Researcher: The target is a four helix bundle protein from a Patescibacteria bacterium, possibly just one domain of it.

Target sequence: MKYHEHYSYQIGYKLSNIIWKIVKKWDYFSQDTIGKQLVRSIDAISSNIAEGWHRYYKKDKILFFNYSRSSFYESLDFINKAINRNLITKEESQIIQNLIREFPKSMNGLIKGTKENLKK

Starting minibinder: MKKAKKEFKKVKKEFKKKIKKLGKEGILELYAKFAKKAVKFYQLAVKYAKDEDEIEEALDLLLEGFDIPEEVLEELFEQ

The two are predicted to dock like this:
């Protein structure tokens, strides 16, 4: 299995594309403040999975998967702030809702599976 | 490594207490802060663990606390 076939990566990648389209619609002040932070953190979800996937040792793999999970929760906090600031509409939040529900389950499984299935 | 484990267990205990006290507001910020502390704990474990058993103990501690209750996610999207 390649890294881009894993469900956690697919979720992060889809979130990156959806968040980019949402943030592009914002006024410049919102883009230059919370938008920069959200795009950075959401893109780090998939980037860190790719990085960890190619690490040789399980402890290194899991360090990067942990970075990805931390970036996910940081992104959730920014998304909540964006919703409260009327920057993310109800329709837009519904588009990302299932991806957000699925990511912690998928990532926790990836970390657990990496811990249990690699001897190195 | 013993000291890092003790501090992270304290962080986890405080996190669980704060989650129970917080209503709808602030809970996602708390998850984000906890996730960052878990990263720092694991970095220390990788750096200072003396054998694989200490890494495995750190991994067990790292897995706990990252399940988000469905009601928290529902509240995020129902606002």
């Amino acid at each position: 299995m390649k890294y881009h076939e894993h469900y956690s990566y697919q979720i992060g990648y889809k979130l990156s594309n959806i968040i980019w389209k949402i943030v592009k619609k914002w006024d410049y002040f919102s883009q230059d403040t919370i938008g920069k932070q959200l795009v950075r953190s959401i893109d780090a979800i998939s980037s860190n999975i790719a990085e960890g996937w190619h690490r040789y040792y399980k402890k290194d793999k899991i360090l990067f998967f942990n970075y990805s999970r931390s970036s996910f929760y940081e992104s959730l906090d920014f998304i909540n702030k964006a919703i409260n600031r009327n920057l993310i509409t109800k329709e837009e939040s519904q588009i990302i809702q299932n991806l957000i529900r699925e990511f912690p389950k998928s990532m926790n499984g990836l970390i657990k599976g990496t811990k249990e299935n690699l001897k190195k | 490594m013993k000291k890092a484990k003790k501090e992270f267990k304290k962080v986890k205990k405080e996190f669980k207490k704060k989650i129970k006290k917080l209503g709808k507001e602030g809970i996602l910020e708390l998850y984000a802060k906890f996730a960052k502390k878990a990263v720092k704990f694991y970095q220390l474990a990788v750096k200072y663990a003396k054998d694989e058993d200490e890494i495995e103990e750190a991994l067990d501690l790292l897995l706990e606390g990252f399940d988000i209750p469905e009601e928290v996610l529902e509240e995020l999207f129902e606002q």

How does this design sit?

Modeller: Structures and binding outcomes here are all computed, and none is backed by experiment. The binder's second helix runs along the target from K59 to N80. Its third helix sets acidic side chains against target K58 and K115, with leucines alongside. A loop then crosses target R69 and Y73, and the fourth helix reaches the stretch from target S93 to R101.

Researcher: Each step builds on the best design so far, the parent. What comes of A to T at position 32 with F to L at position 66?

Modeller: The pair is predicted to be highly deleterious. In the parent, binder A32 and F66 both touch target Y73, and F66 also lies against target R69. The variant has no reliable placement on the target. Crowding by threonine or loss of the aromatic ring could be responsible, but the swaps can't be separated.

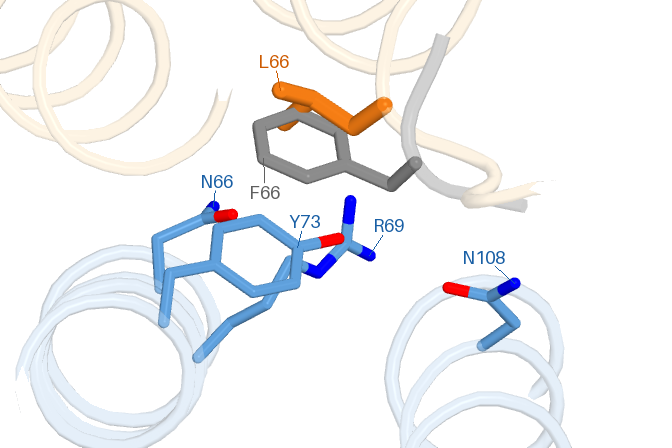
F to L at binder position 66 near target R69 and Y73, with the old side chain gray, the new one orange and target residues blue. Each close-up shows one of several predicted models, with close polar atoms joined by dashes; a bond that most other predictions lack is treated as absent in the text.

Researcher: And E to I at position 52 with L to F at position 76?

Modeller: The modelled interaction gets weaker. Binder E52, in the third helix, only grazes target K119, and isoleucine finds no lasting partner. In the fourth helix, the new phenylalanine keeps the leucine's contact with target N80 and adds I79. However, binder E56 loses its salt bridges to target K58 and K115, which may outweigh that gain.

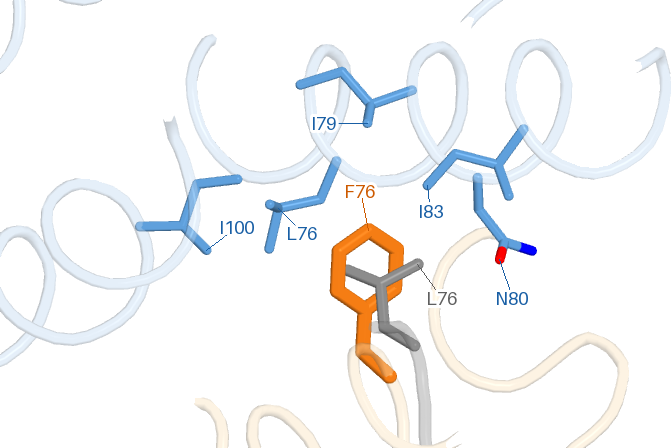
L to F at binder position 76, with target I79 and N80.

Researcher: What about F to Y at position 77?

Modeller: That is predicted to weaken binding. Binder F77, in the fourth helix, nestles among target S93, I96, Q97 and I100. Tyrosine hydrogen bonds to the backbone of Q97 and leans on R101, leaving the serine and both isoleucines. Its hydroxyl seems to draw the ring out of a largely nonpolar site.

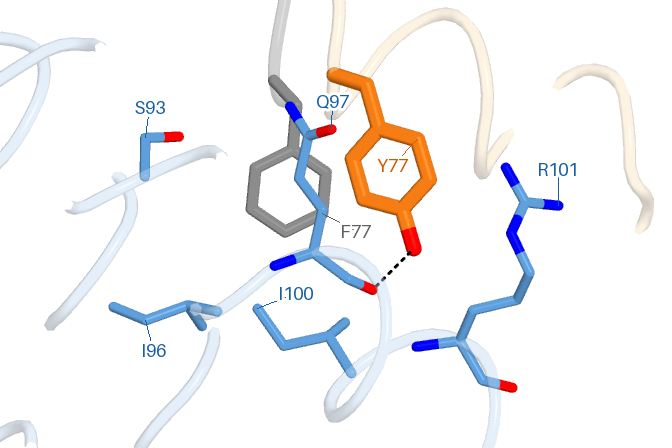
F to Y at binder position 77, with target S93, I96, Q97, I100 and R101.

Researcher: How does K to I at position 36 fare?

Modeller: The modelled interaction gets much weaker. Binder K36, in the second helix, just brushes target S70 and E74, and isoleucine brushes only S70. Losing a positive charge near E74 may matter, but such faint contacts don't explain so large a drop.

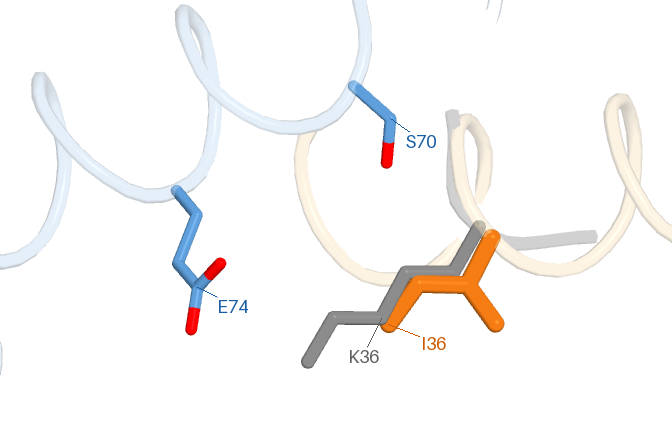
K to I at binder position 36, with target S70 and E74.

Researcher: And F to K at position 66?

Modeller: This swap is predicted to weaken binding severely. The binder's loop loses the ring that lies against target R69 and Y73, and the complex no longer settles into a dependable arrangement. Lysine offers no flat face, and its charge would probably be unwelcome beside the arginine.

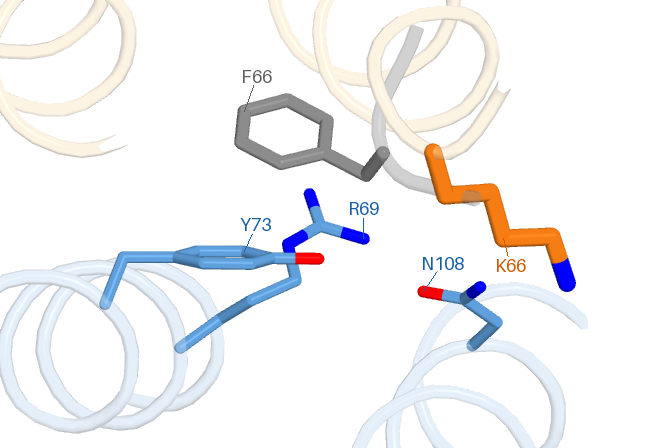
F to K at binder position 66, with target R69, Y73 and N108.

Researcher: What of Y to H at position 31 with L to Y at position 59?

Modeller: Together they are predicted to be strongly deleterious. Binder Y31, in the second helix, rests on target Y73, while L59, in the third, fits against target I62 and K115. Histidine is smaller and more polar than its predecessor, and tyrosine is bulkier than leucine. With no trustworthy bound structure, neither can be singled out.

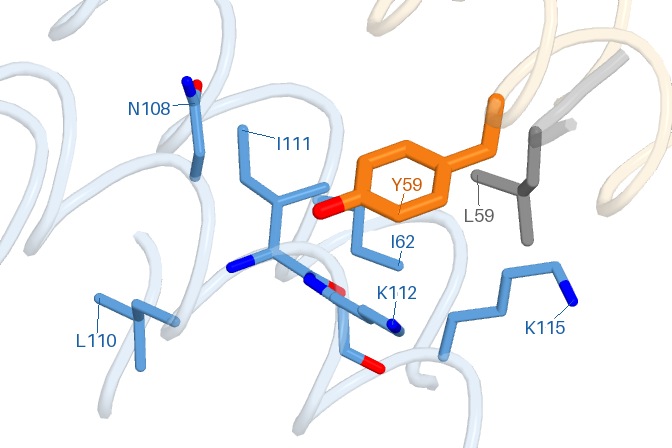
L to Y at binder position 59, laid onto the parent's pose, with target I62, I111 and K115.

Researcher: And Y to W at position 31 with E to K at position 56?

Modeller: The modelled interaction becomes far weaker, and where the binder sits is uncertain. Binder E56 forms salt bridges with target K58 and K115, so a lysine there would face like charges. That is a plausible cause, though tryptophan might also fit poorly against target Y73.

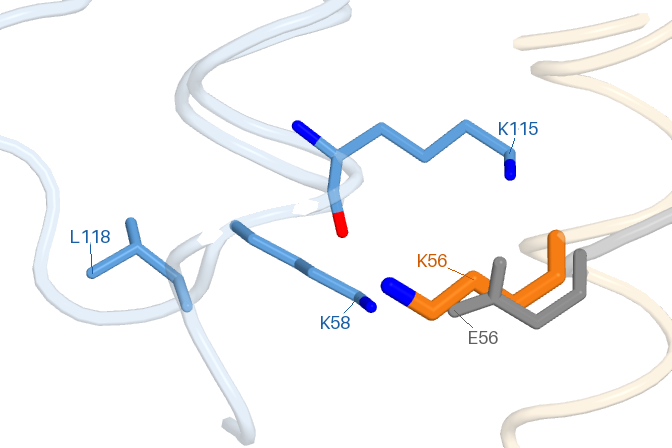
E to K at binder position 56, laid onto the parent's pose, with target K58 and K115.

Researcher: What does F to L at position 77 do?

Modeller: It is predicted to weaken binding greatly. Leucine still touches target Q97 and I100 but no longer S93 or I96, and a new hydrogen bond from binder Q79 to target N80 doesn't compensate. Taken with the tyrosine result, this suggests the site prefers a large, wholly nonpolar ring.

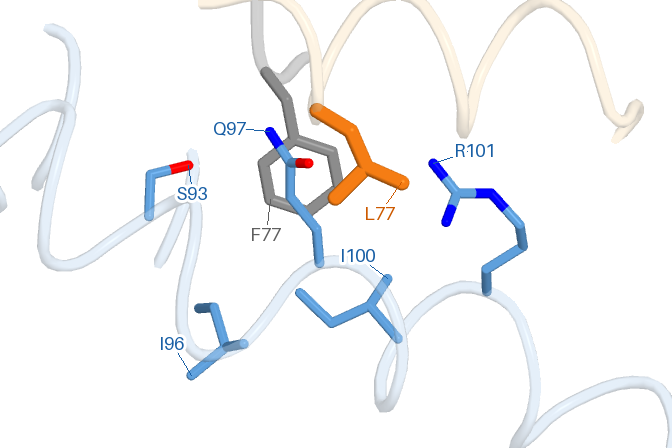
F to L at binder position 77, with target S93, I96, Q97 and I100.

Researcher: What about Y to L at position 42 with Q to E at position 43?

Modeller: The pair is predicted to be beneficial, and this design becomes the parent. In the second helix, binder Y42 touches target K59, I62 and L63 and hydrogen bonds to the K59 backbone, whereas leucine settles against L63 and N66. Glutamate keeps the glutamine's hydrogen bond to target Y67 and adds contact with L63.

Elsewhere, binder D67 gains a salt bridge with target R69, though binder E56 loses its bridges and binder E29 comes close to the like-charged target D77. The helix may seat better around target L63, but neither swap can take the credit alone.

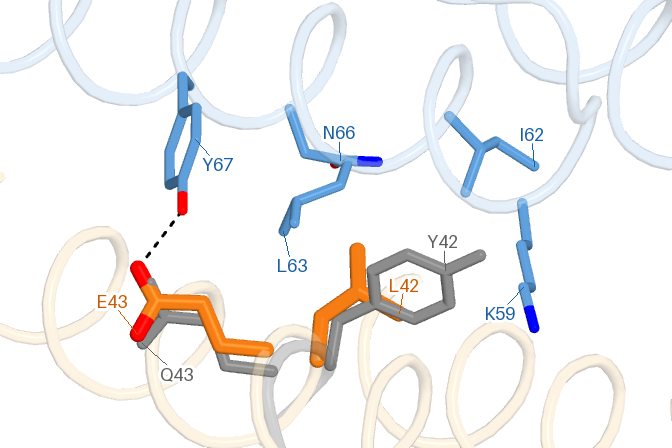
Y to L at binder position 42 and Q to E at position 43, with target K59, L63, N66 and Y67.

Researcher: And D to E at position 67?

Modeller: The modelled interaction gets stronger, so the swap is carried forward. In the loop, binder D67 has its salt bridge to target R69 and a hydrogen bond to N108, while the longer glutamate only skims target Y73 and N108. The benefit therefore looks indirect: binder E56 regains its bridges to target K58 and K115, binder Y31 rests on target Y73, and binder E29 leaves the repelling target D77.

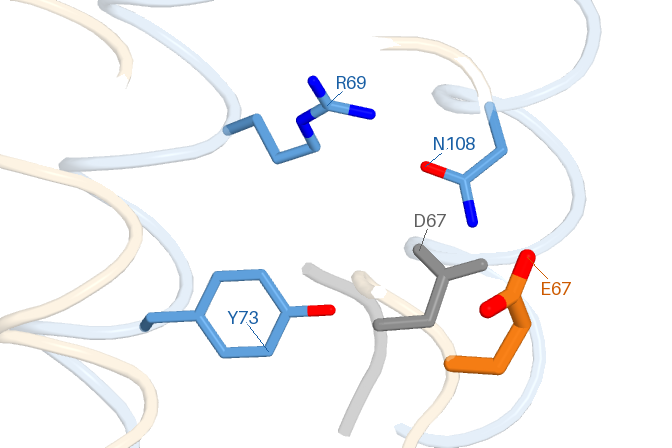
D to E at binder position 67, with target R69, Y73 and N108.

Researcher: How about L to A at position 28 with E to D at position 56?

Modeller: These are predicted to strengthen binding, and both enter the parent. In the second helix, alanine keeps the leucine's contacts with target L76 and N80 and adds D77. Aspartate retains the salt bridge to target K58 and now simply rests against K115. Binder L63 gains a backbone hydrogen bond to target N108, and binder I68 reaches target P104. Shorter side chains may allow a closer approach, though each swap's share is unknown.

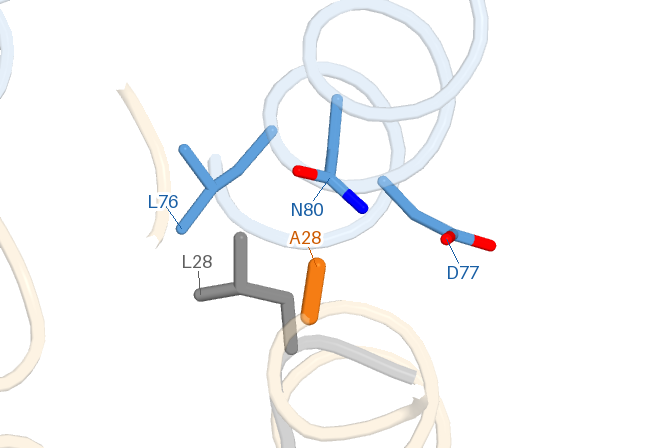
L to A at binder position 28, with target L76, D77 and N80.

Researcher: What happens with F to M at position 66?

Modeller: The modelled interaction gets much weaker. Methionine preserves the contacts with target R69 and Y73, including the backbone hydrogen bond to Y73. Yet binder L62 and L63 lose their backbone hydrogen bonds to target R69 and N108. A rigid ring may brace this region as a flexible chain cannot, which would also fit the leucine and lysine variants.

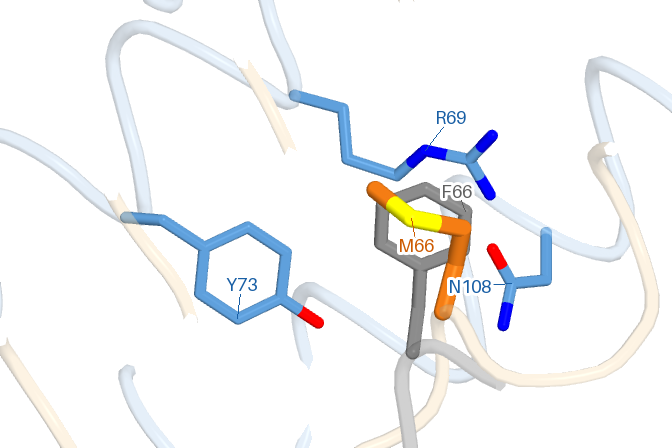
F to M at binder position 66, with target R69, Y73 and N108.

Researcher: And L to V at position 30 with L to E at position 63?

Modeller: That combination is predicted to be very deleterious. Binder position 30, in the second helix, stays off the target with either residue. Binder L63, in the third, lies against target I111 and K112. Glutamate keeps I111 and forms a salt bridge with target R69, but loses K112 and the hydrogen bond to N108. Charge may be a poor substitute for nonpolar contact here, although valine could also disturb the binder's fold.

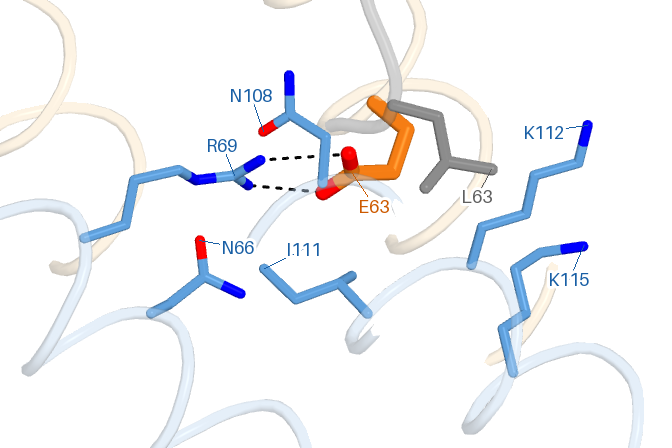
L to E at binder position 63, with target R69, N108, I111 and K112.

Researcher: What of A to T at position 35 with L to S at position 63?

Modeller: They are predicted to weaken binding sharply. In the second helix, threonine touches target S70 and Y73 just as alanine does. The small, polar serine loses all of the leucine's hold on target N108, I111 and K112. That makes position 63 the likelier cause, without clearing the threonine.

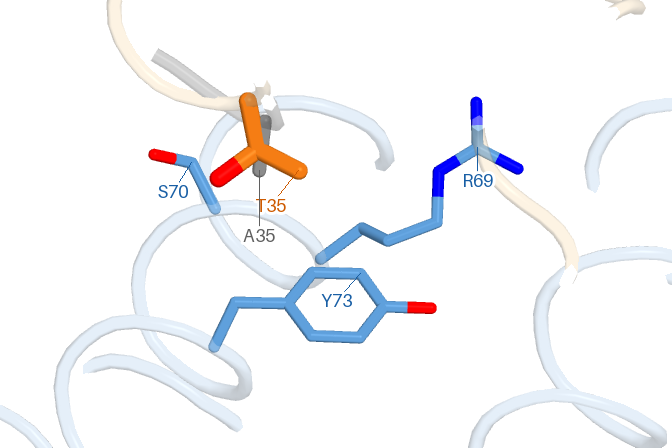
A to T at binder position 35, with target R69, S70 and Y73.

Researcher: And I to F at position 55 with P to S at position 69?

Modeller: The modelled interaction gets weaker. Neither original residue has a lasting target contact. Phenylalanine reaches from the third helix to target K58, K59 and I62, while serine in the loop stays unengaged. Meanwhile binder L63 loses its hydrogen bond to target N108, and binder L73 leaves target Q97. The ring may shift the binder, or the loop may miss proline's stiffness.

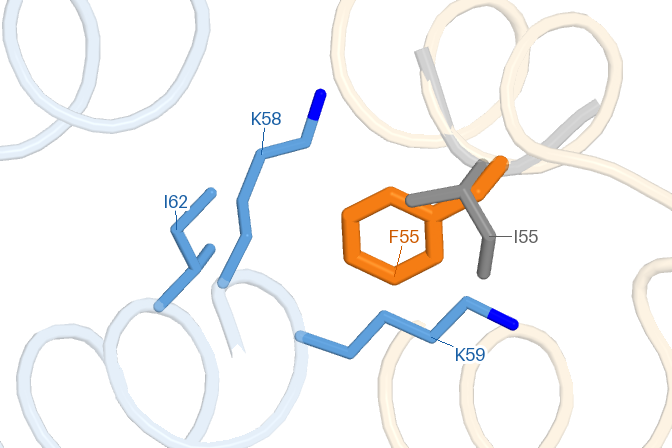
I to F at binder position 55, with target K58, K59 and I62.

Researcher: What about E to D at position 52?

Modeller: It is predicted to be neutral, and the parent stays. Binder E52 grazes target K119 and K120, and aspartate grazes only K119. Keeping the charge at this peripheral position seems to leave little changed.

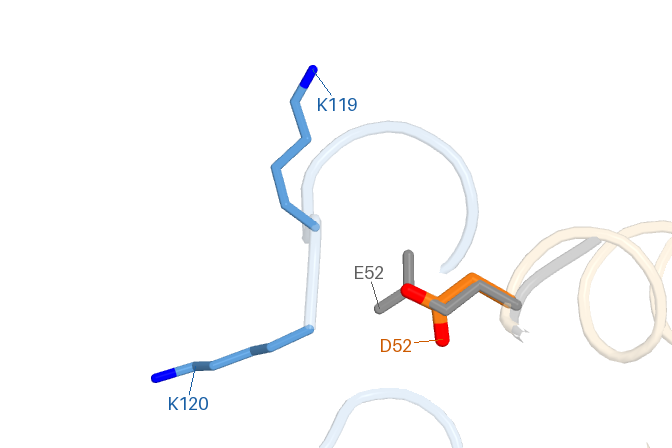
E to D at binder position 52, with target K119 and K120.

Researcher: Which design comes out best overall?

Modeller: The one carrying L to A at position 28, Y to L at 42, Q to E at 43, E to D at 56 and D to E at 67. Its interface is modelled with confidence, and it is predicted to bind far more strongly than the start.

Final sequence: MKKAKKEFKKVKKEFKKKIKKLGKEGIAELYAKFAKKAVKFLELAVKYAKDEDEIDEALDLLLEGFEIPEEVLEELFEQ

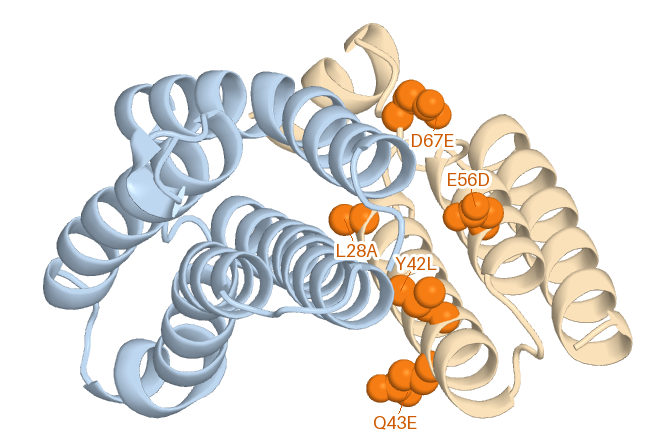
The final complex, with the target pale blue, the binder pale orange and side chains that differ from the start as orange spheres.

Researcher: So what does this target want from a binder?

Modeller: The predictions most clearly favor phenylalanine at binder position 66, against target R69 and Y73, and at 77, against target I96 and I100. With less certainty, since these were changed in pairs, they favor leucines at binder 59 and 63 near target I62 and I111, tyrosine at 31, small residues at 28, 32 and 35, and leucine at 42 beside a glutamate at 43 that hydrogen bonds to target Y67. Acidic residues at binder 56, 60 and 70 complement target K58, K115 and R101. Single swaps also support keeping lysine at binder 36 and choosing glutamate over aspartate at 67.

They argue against replacing either phenylalanine, putting polar residues at binder 63, or facing the target's lysines with positive charge. A new salt bridge or extra contact is not in itself a predicted gain, particularly when contacts elsewhere slip.